The site on this target, a DUF559 domain-containing protein from Actinomycetota, poses a mixed chemical problem. A binder has to cover small nonpolar side chains, accommodate charged ones on the helices, and find hydrogen-bond partners for exposed backbone along a strand and the C-terminal tail. Our binder is a nanobody of 119 residues. All structures and binding outcomes here are computed predictions, not measurements.

Target sequence: MSALRRRDNVPELAVRRRLHARGLRYRVTWPVPGQRRRTIDIAFTRARVAVYIDGCFWHGCPLHGTMPRSNTAWWEAKLSANRARDASVTSQLEELGWTVMRFWEHESPDAVAERIYAVVCAPAM

Starting nanobody: QLQLVESGGGLVQPGGSLRLSCEASGFTVSRSLMYWYRQAPGKQRELVAFITPNGRTYYADSVKGRFTISRDNAKNTVYLQMNSLRPEDTAIYYCAKDILVGGGMEPYWGKGTPVTVSS

Here is the predicted structure of the unmutated complex.
């Protein structure tokens, strides 16, 4: 079922559980302003903090990303397009005053949640 | 060509003050989460302060109340005002920004500016 991967995103859920345990509330799969087809994985709309937990294969992780042996040119173009999209979305969100944080799915959920908490709860100047 | 150039470090007596500068090029400081880190000899780099695009600030407990992070958007520059300096503040100070590497982000470091607090 096509939507099952989002329900089974264990790394994202592990981070979200820790954020919730610390008393933080957030939106999931939140629309990127001005981009109907793009979303933020974990959004803190009042703090304007956008968090992405990136899958190692689809986003070219240096440790776990592997290039398929067939259709190499096609896969290189696909990964390059994903990186360009990530950069475009990040730039657009930052232009709107959002803080964008991106983490690999292989990073420790405890460490990731701690970094997010520090940014979301930093006091206003 | 992303670039971070720190300056303003030097030798200062305990109780003194320094203002560090980090001039950025290749991106807009006011739209970025900007960090100051420091690394004392034989120690790991540690977070000192950060400022978010919407102006929220964080300070490590060891520097809270003594250090202030700020920015000048017209100069695309981040500052660290360091007051009431102590010998344990002796370190190389680095400006940093997370940059995209594929889908994740990793820190891009400036070259650093050394600060020595001693009599």
């Amino acid at each position: 079922m096509s939507a099952l991967r989002r329900r089974d995103n264990v790394p994202e859920l592990a981070v979200r559980r820790r954020l919730h345990a610390r008393g933080l509330r957030y939106r999931v799969t939140w629309p990127v302003p001005g981009q109907r087809r793009r979303t933020i994985d974990i959004a803190f709309t009042r703090a304007r903090v956008a968090v992405y937990i990136d899958g190692c294969f689809w986003h070219g992780c240096p440790l776990h990303g592997t290039m398929p042996r067939s259709n190499t040119a096609w896969w290189e173009a696909k990964l390059s397009a994903n990186r360009a999209r990530d950069a475009s979305v990040t730039s657009q969100l930052e232009e709107l005053g959002w803080t964008v944080m991106r983490f690999w799915e292989h990073e420790s959920p405890d460490a990731v949640a701690e970094r997010i908490y520090a940014v979301v709860c930093a006091p206003a100047m | 060509q992303l670039q971070l150039v720190e300056s303003g470090g030097g030798l200062v007596q305990p109780g003194g003050s320094l203002r560090l500068s980090c001039e950025a090029s290749g991106f807009t400081v006011s739209r970025s989460l900007m960090y100051w880190y420091r690394q004392a000899p034989g120690k790991q780099r540690e977070l000192v302060a950060f400022i978010t695009p919407n102006g929220r600030t964080y300070y490590a407990d060891s520097v809270k109340g003594r250090f202030t992070i700020s920015r000048d958007n017209a100069k695309n520059t981040v500052y660290l005002q360091m007051n009431s300096l102590r010998p344990e503040d002796t370190a190389i100070y680095y400006c940093a920004k997370d940059i995209l590497v594929g889908g994740g982000m990793e820190p891009y470091w400036g070259k650093g500016t050394p600060v020595t607090v001693s009599s």

Numbering runs sequentially along each chain and follows no antibody scheme. At the start, the binder's first binding loop, CDR1, rests against target E94, E95 and T99. CDR2 covers the target's last helix and tail, while CDR3 lies along target V100 to R102 and reaches the helix bearing D86. Every substitution is in the binder, and each mutant is built from the best design so far and compared with it.

## Mutant 1: L100Y

Introduced into the binder, L100Y lowers predicted affinity. The leucine, in CDR3, lies against target D86, A87 and R102. Tyrosine brings an aromatic ring and a hydroxyl, but this mutant has no reliably modelled position on the target, so its contacts cannot explain the loss. The starting design stays.

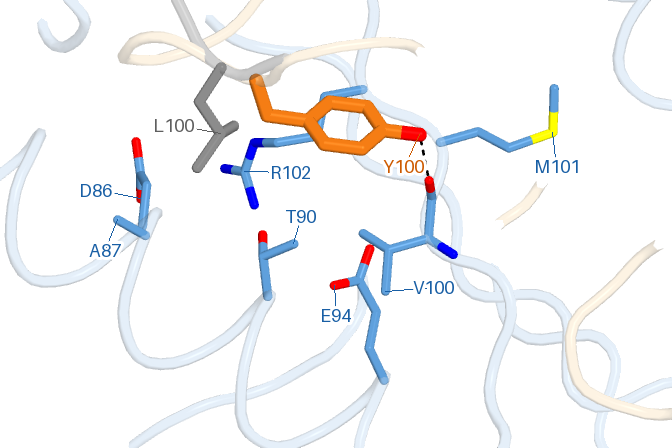
Binder substitution L100Y, with the old side chain gray, the new one orange, and target residues including D86, A87 and R102 blue. Each close-up shows one of several predicted models, with close polar atoms joined by dashes; a bond that most other predictions lack is treated as absent in the text.

## Mutant 2: L100Y+G103I

For L100Y+G103I, the predicted direction of binding is downward. In CDR3, the backbone of G103 hydrogen-bonds to target R102 and to the backbone of target H59. A branched isoleucine may restrict that turn of the loop, but the new geometry is uncertain, and L100Y alone already brings a loss.

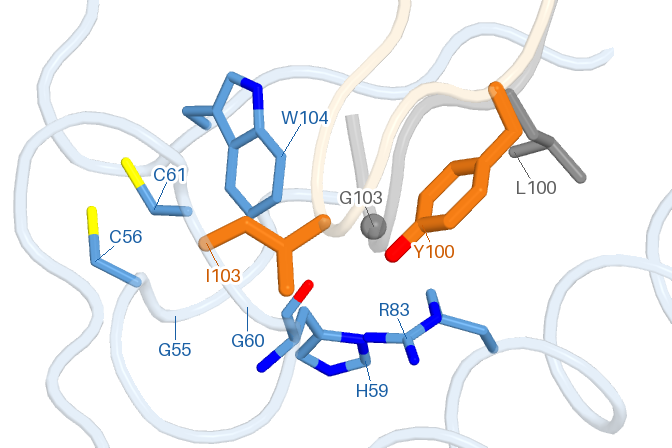
L100Y+G103I laid onto the earlier design's pose, near target C56, H59, R83 and W104.

## Mutant 3: F50I+L100F

Predicted affinity after F50I+L100F stands far below that of the starting design. F50, in CDR2, covers a nonpolar patch formed by target A118, V119 and A122. Isoleucine may cover it less fully, while phenylalanine changes the shape presented to target D86 and R102. No dependable complex emerges, and we cannot separate the two effects.

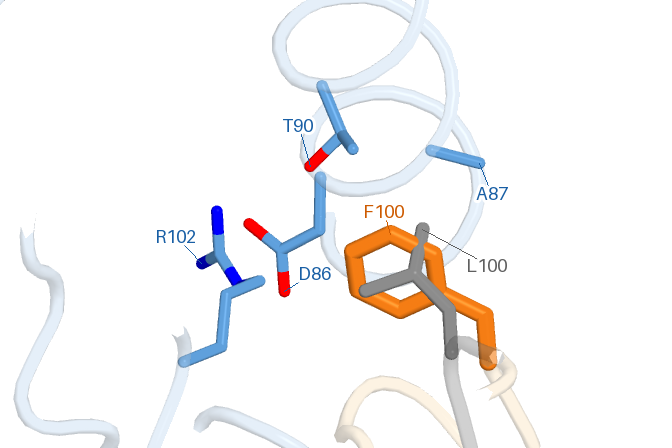
L100F beside target D86, A87, T90 and R102.

## Mutant 4: P53M+N54E

Following P53M+N54E, computed affinity for the target decreases. In CDR2, P53 rests on target T99, and N54 hydrogen-bonds to the backbone of target A47. Methionine gives up proline's rigidity, and glutamate cannot donate a hydrogen bond as asparagine can. Either could matter, though the new contacts are unresolved.

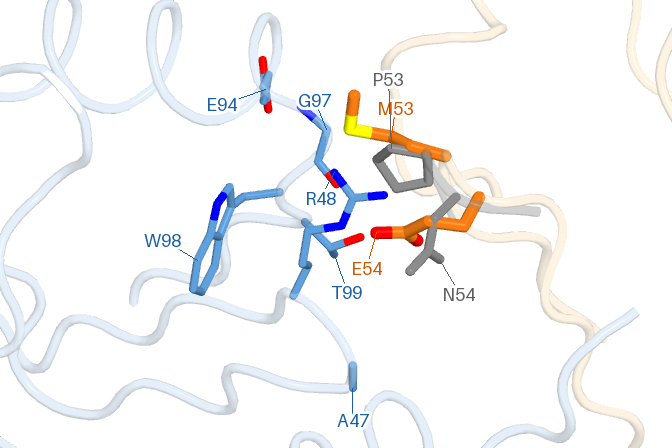
P53M+N54E near target A47, R48, W98 and T99.

## Mutant 5: R31Q

The R31Q substitution leaves predicted affinity about the same. R31, in CDR1, lies against target E94 and E95 and forms a salt bridge with E95. Glutamine loses the bridge but still touches both glutamates. We infer that the charge pair adds little, as is common where water competes for charged groups. With no gain, R31 stays.

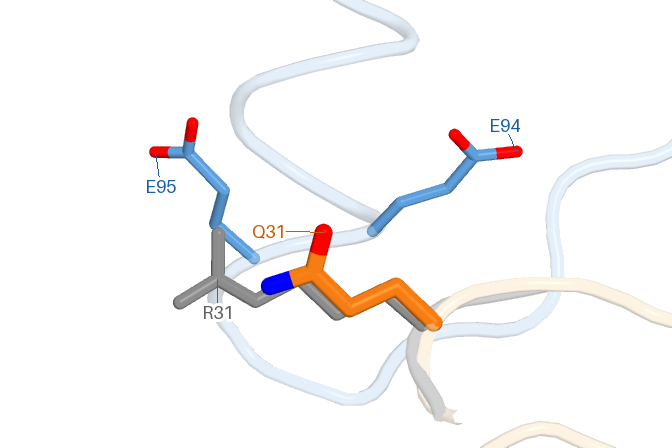
R31Q beside target E94 and E95.

## Mutant 6: G104Y+M105E

The binder bearing G104Y+M105E is predicted to stick far less well than the starting design. In CDR3, G104 only grazes target D54, R102 and W104, whereas M105 lies along target V100, M101 and R102 and shares a backbone hydrogen bond with R102. The mutant cannot be placed with confidence. Crowding by tyrosine and the cost of burying glutamate are both plausible causes.

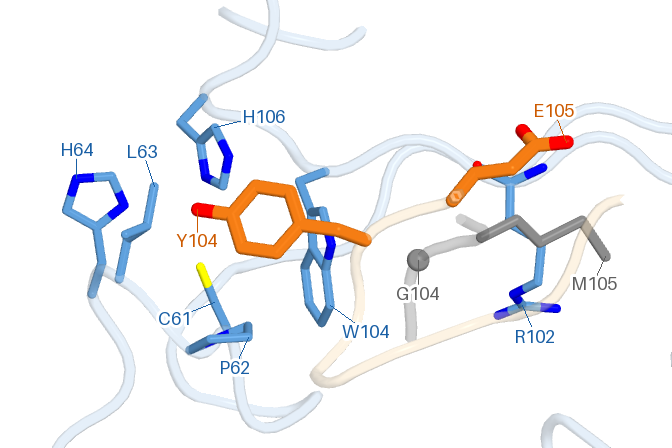
G104Y+M105E laid onto the earlier design's pose, near target P62, H64, R102 and W104.

## Mutant 7: T52L

Placed in CDR2, T52L gives a weaker predicted affinity. Threonine makes only glancing contact with target T99 and V119, and leucine's position is uncertain. So little contact does not explain the loss, although a small polar residue may help shape its own loop.

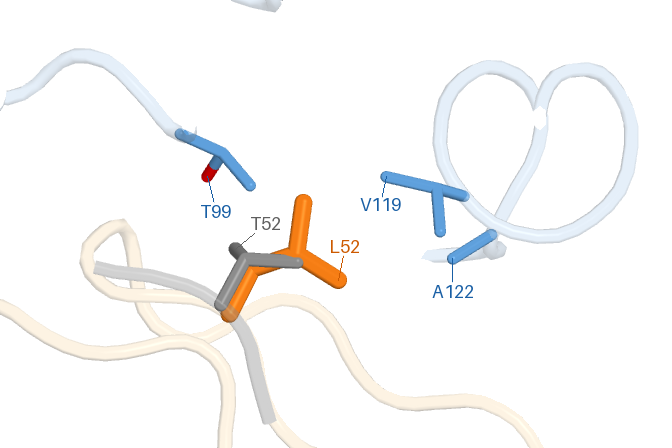
T52L near target T99, V119 and A122.

## Mutant 8: N54Q+M105Q

With N54Q+M105Q, modelled binding moves downward. Glutamine at binder position 54 keeps the amide but adds a carbon, which could misalign the bond to target A47. At 105, it puts a polar group where methionine lies along the target strand. Both explanations are inferences, since no trustworthy arrangement is found and neither substitution is isolated.

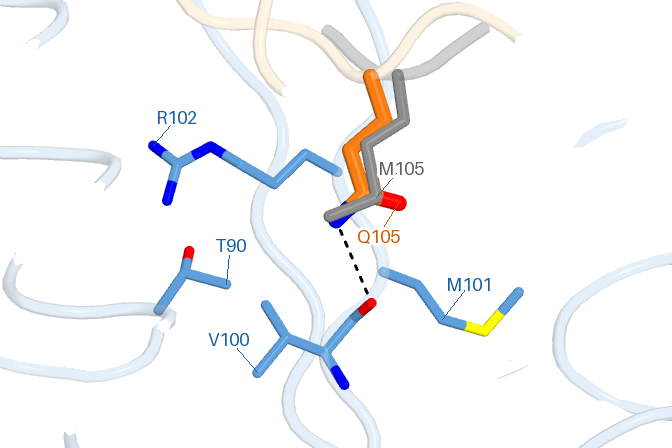
M105Q beside target T90, V100, M101 and R102.

## Mutant 9: P53T

Expected affinity after P53T falls below that of the starting design. This single substitution isolates the proline that rests on target T99. Threonine's contacts are unresolved, but the result suggests that the ring helps, by fitting that surface or by restraining the CDR2 backbone.

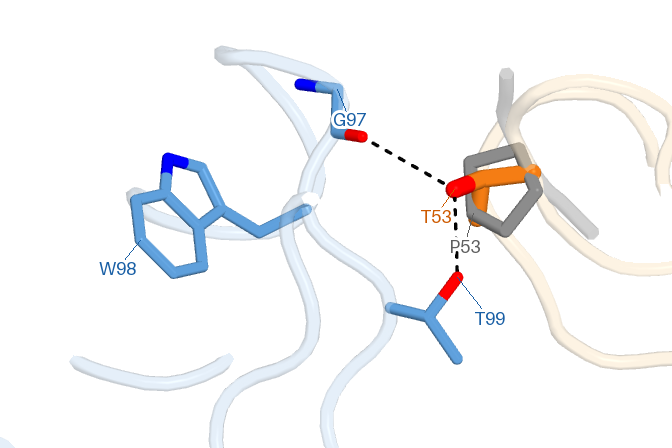
P53T beside target G97, W98 and T99.

## Mutant 10: F50W+P53D

Following F50W+P53D, predicted affinity decreases sharply. Tryptophan may be too broad for phenylalanine's place on target A118, V119 and A122, while aspartate replaces the proline at target T99 with a charge. Without a credible bound structure, we cannot assign the loss to either. The starting design remains the best design so far.

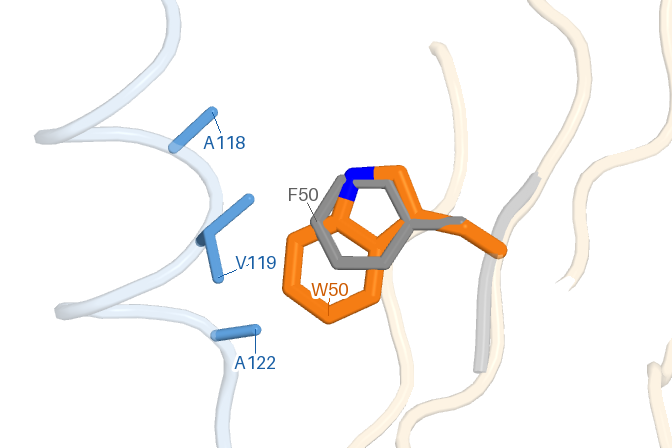
F50W laid onto the earlier design's pose, against target A118, V119 and A122.

## Mutant 11: Y58H+G102K

The Y58H+G102K pair severely compromises computed affinity. Y58, in CDR2, just brushes target A122, and G102, in CDR3, skims target H59, R83, D86 and W104. These light contacts do not account for so large a drop, and the new ones are unknown. Lysine might crowd the loop or repel target R83, but histidine may contribute too.

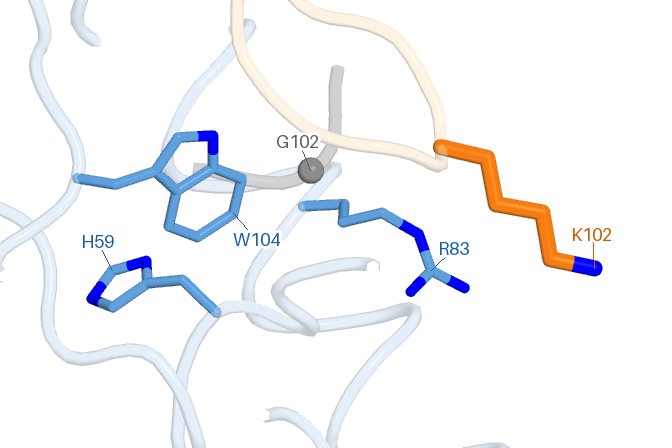
G102K laid onto the earlier design's pose, near target H59, R83 and W104.

## Mutant 12: G104K

The binder bearing G104K is expected to hold the target less well than the starting design. The glycine sits close to target D54, R102 and W104. Lysine could in principle pair with the aspartate, yet no convincing complex appears. Perhaps this position lacks room for a side chain, or needs backbone angles that favor glycine.

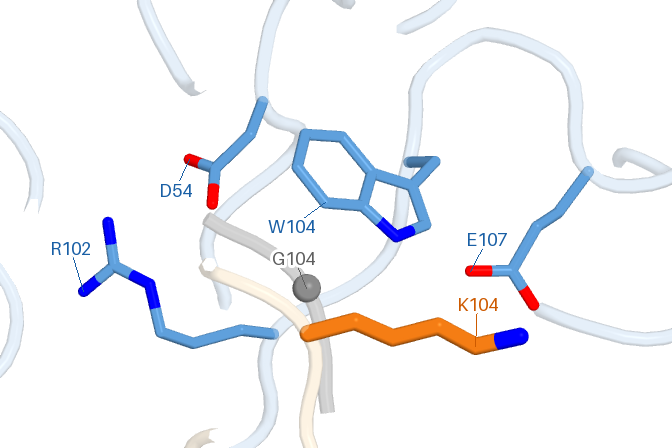
G104K near target D54, R102, W104 and E107.

## Mutant 13: T57V+L100Y

Introduced together, T57V+L100Y give a greatly improved predicted affinity. In CDR2, valine keeps both of threonine's interactions, a backbone hydrogen bond with target P123 and packing against target M125. In CDR3, Y100 retains contact with target D86 and R102, trades A87 for R83, and adds a hydrogen bond to D86. Nearby bonds shift as well: the backbone of binder G103 leaves target H59 and R102 for W104, and that of binder G104 gains a bond to target D54.

Recall that L100Y alone is unfavorable, so T57V makes the difference when tyrosine is present. Valine resembles threonine in shape but lacks the hydroxyl, which may suit a methionine neighbor, although its unchanged contacts do not explain the size of the gain. T57V is not tested alone, leaving tyrosine's share unknown. Both substitutions are carried forward in the new best design so far.

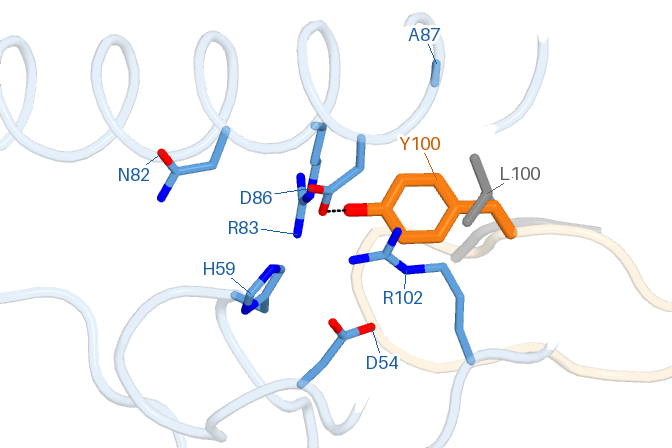
L100Y among target residues including R83, D86, A87 and R102.

## Mutant 14: R56I+Y100A

For R56I+Y100A, predicted binding turns steeply downward. R56, in CDR2, hydrogen-bonds to the backbone of target V120 and A122 and lies against A122 and P123. An isoleucine side chain cannot donate such bonds, and alanine at 100 lacks the ring and hydroxyl that engage target R83, D86 and R102. The mutant's placement is uncertain, and either loss could be responsible.

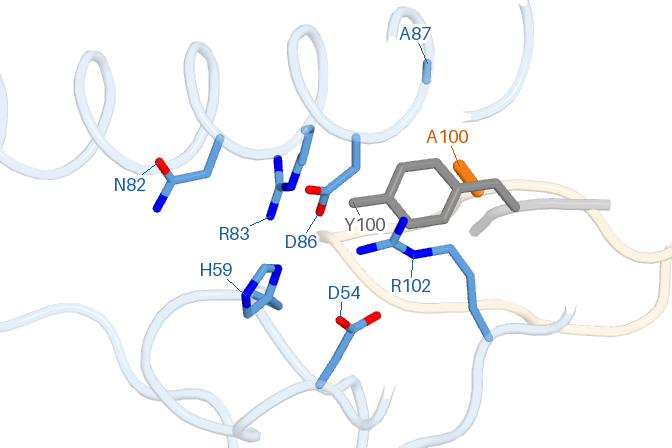
Y100A among target residues including R83, D86, A87 and R102.

## Mutant 15: Y58I

Computed affinity after Y58I stands far below that of the best design so far. The tyrosine scarcely reaches target A122, and isoleucine cannot be located reliably, so contacts offer no explanation. The ring may support the binder's own structure, which would also fit the loss with Y58H+G102K.

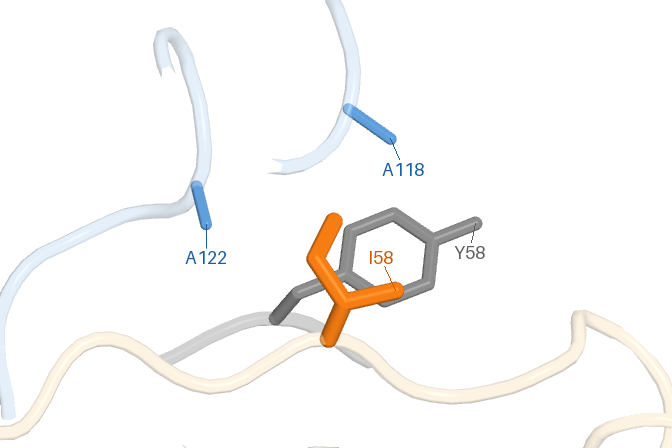
Y58I near target A118 and A122.

## Mutant 16: G104I

Following G104I, modelled affinity decreases greatly. The backbone of binder G104 now hydrogen-bonds to target D54, and the mutant has no well-defined bound arrangement. Lysine, isoleucine and, in a pair, tyrosine all accompany losses here despite their different chemistry. This suggests a need for glycine's small size or flexibility.

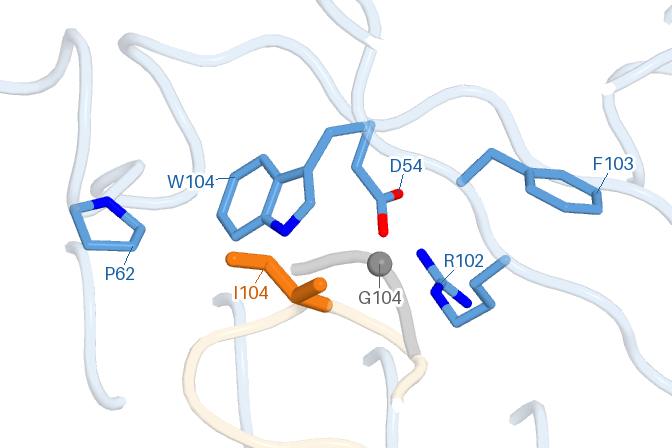
G104I laid onto the earlier design's pose, near target D54, P62, R102 and W104.

## Mutant 17: Y35V+K97L

The Y35V+K97L pair strongly compromises predicted affinity. Y35, in CDR1, has only marginal contact with target R115, as does K97, in CDR3, with target E94. That does not explain the drop, and the new contacts are undetermined. Both residues sit at loop bases, where either may provide structural support. The T57V+L100Y design stays.

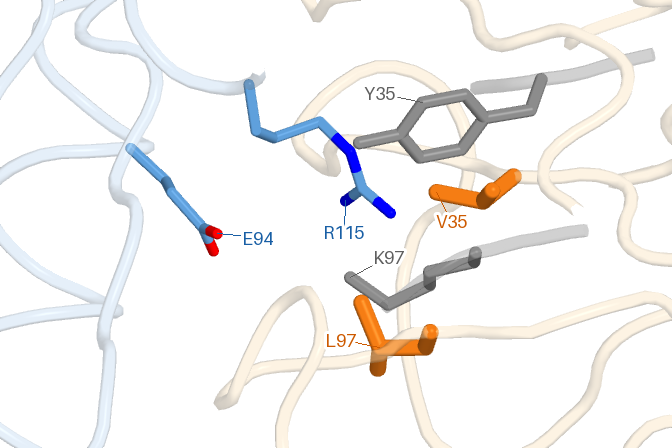
Y35V+K97L near target E94 and R115.

## Mutant 18: G55M

The binder bearing G55M is predicted to stick better than the best design so far. This CDR2 glycine hardly meets target M125, whereas methionine lies against it and forms a backbone-to-backbone hydrogen bond with it. A flexible nonpolar side chain plausibly helps hold the target's tail where the backbones can pair. Farther away, binder Y100 gains contact with target A87, and the backbone of binder G102 bonds to target R83. G55M is kept.

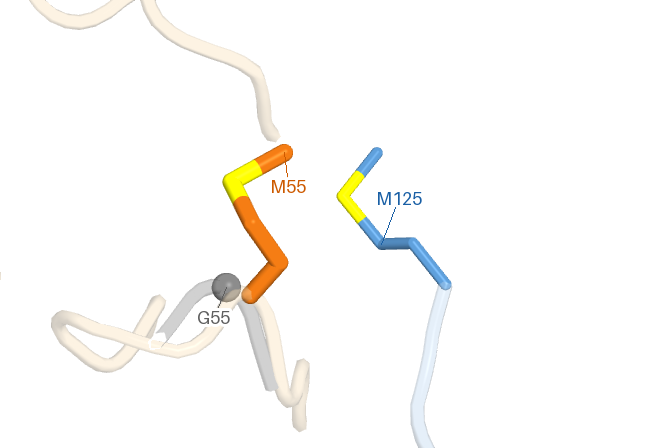
G55M beside target M125.

## What the target wants

The best design overall carries G55M+T57V+L100Y. Its predicted binding is far better than that of the start, with moderate confidence in the modelled interface.

Final nanobody: QLQLVESGGGLVQPGGSLRLSCEASGFTVSRSLMYWYRQAPGKQRELVAFITPNMRVYYADSVKGRFTISRDNAKNTVYLQMNSLRPEDTAIYYCAKDIYVGGGMEPYWGKGTPVTVSS

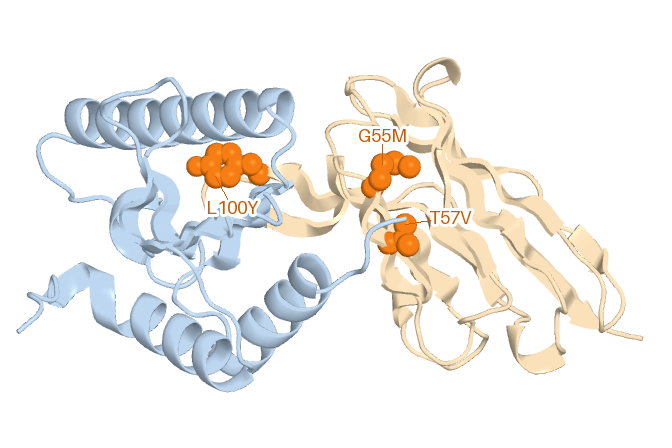
The whole final complex, with the target pale blue, the binder pale orange, and the side chains of G55M+T57V+L100Y as orange spheres.

Along the target's tail, the predictions favor backbone pairing backed by nonpolar side chains: binder M55 and V57 both lie against target M125, while R56 donates hydrogen bonds to the target backbone. They also favor keeping binder F50 on the nonpolar helix patch, the rigid P53 with L33 at target T99, and the short amide of N54 at target A47. The evidence for binder F50, N54 and R56 comes only from paired substitutions.

In CDR3, the favored arrangement has the ring and hydroxyl of Y100 at target D86, provided V57 accompanies it, and the nonpolar M105 along the target strand. Between them, binder glycines 102 to 104 make hydrogen bonds through their backbone. In CDR1, the charge on R31 appears dispensable.

The predictions argue against side chains in that glycine run, most clearly at 104, and more tentatively against polar residues at 105. They also discourage treating light contact as freedom to substitute: binder T52 and Y58 scarcely touch the target, yet the replacements tried at each weaken predicted binding.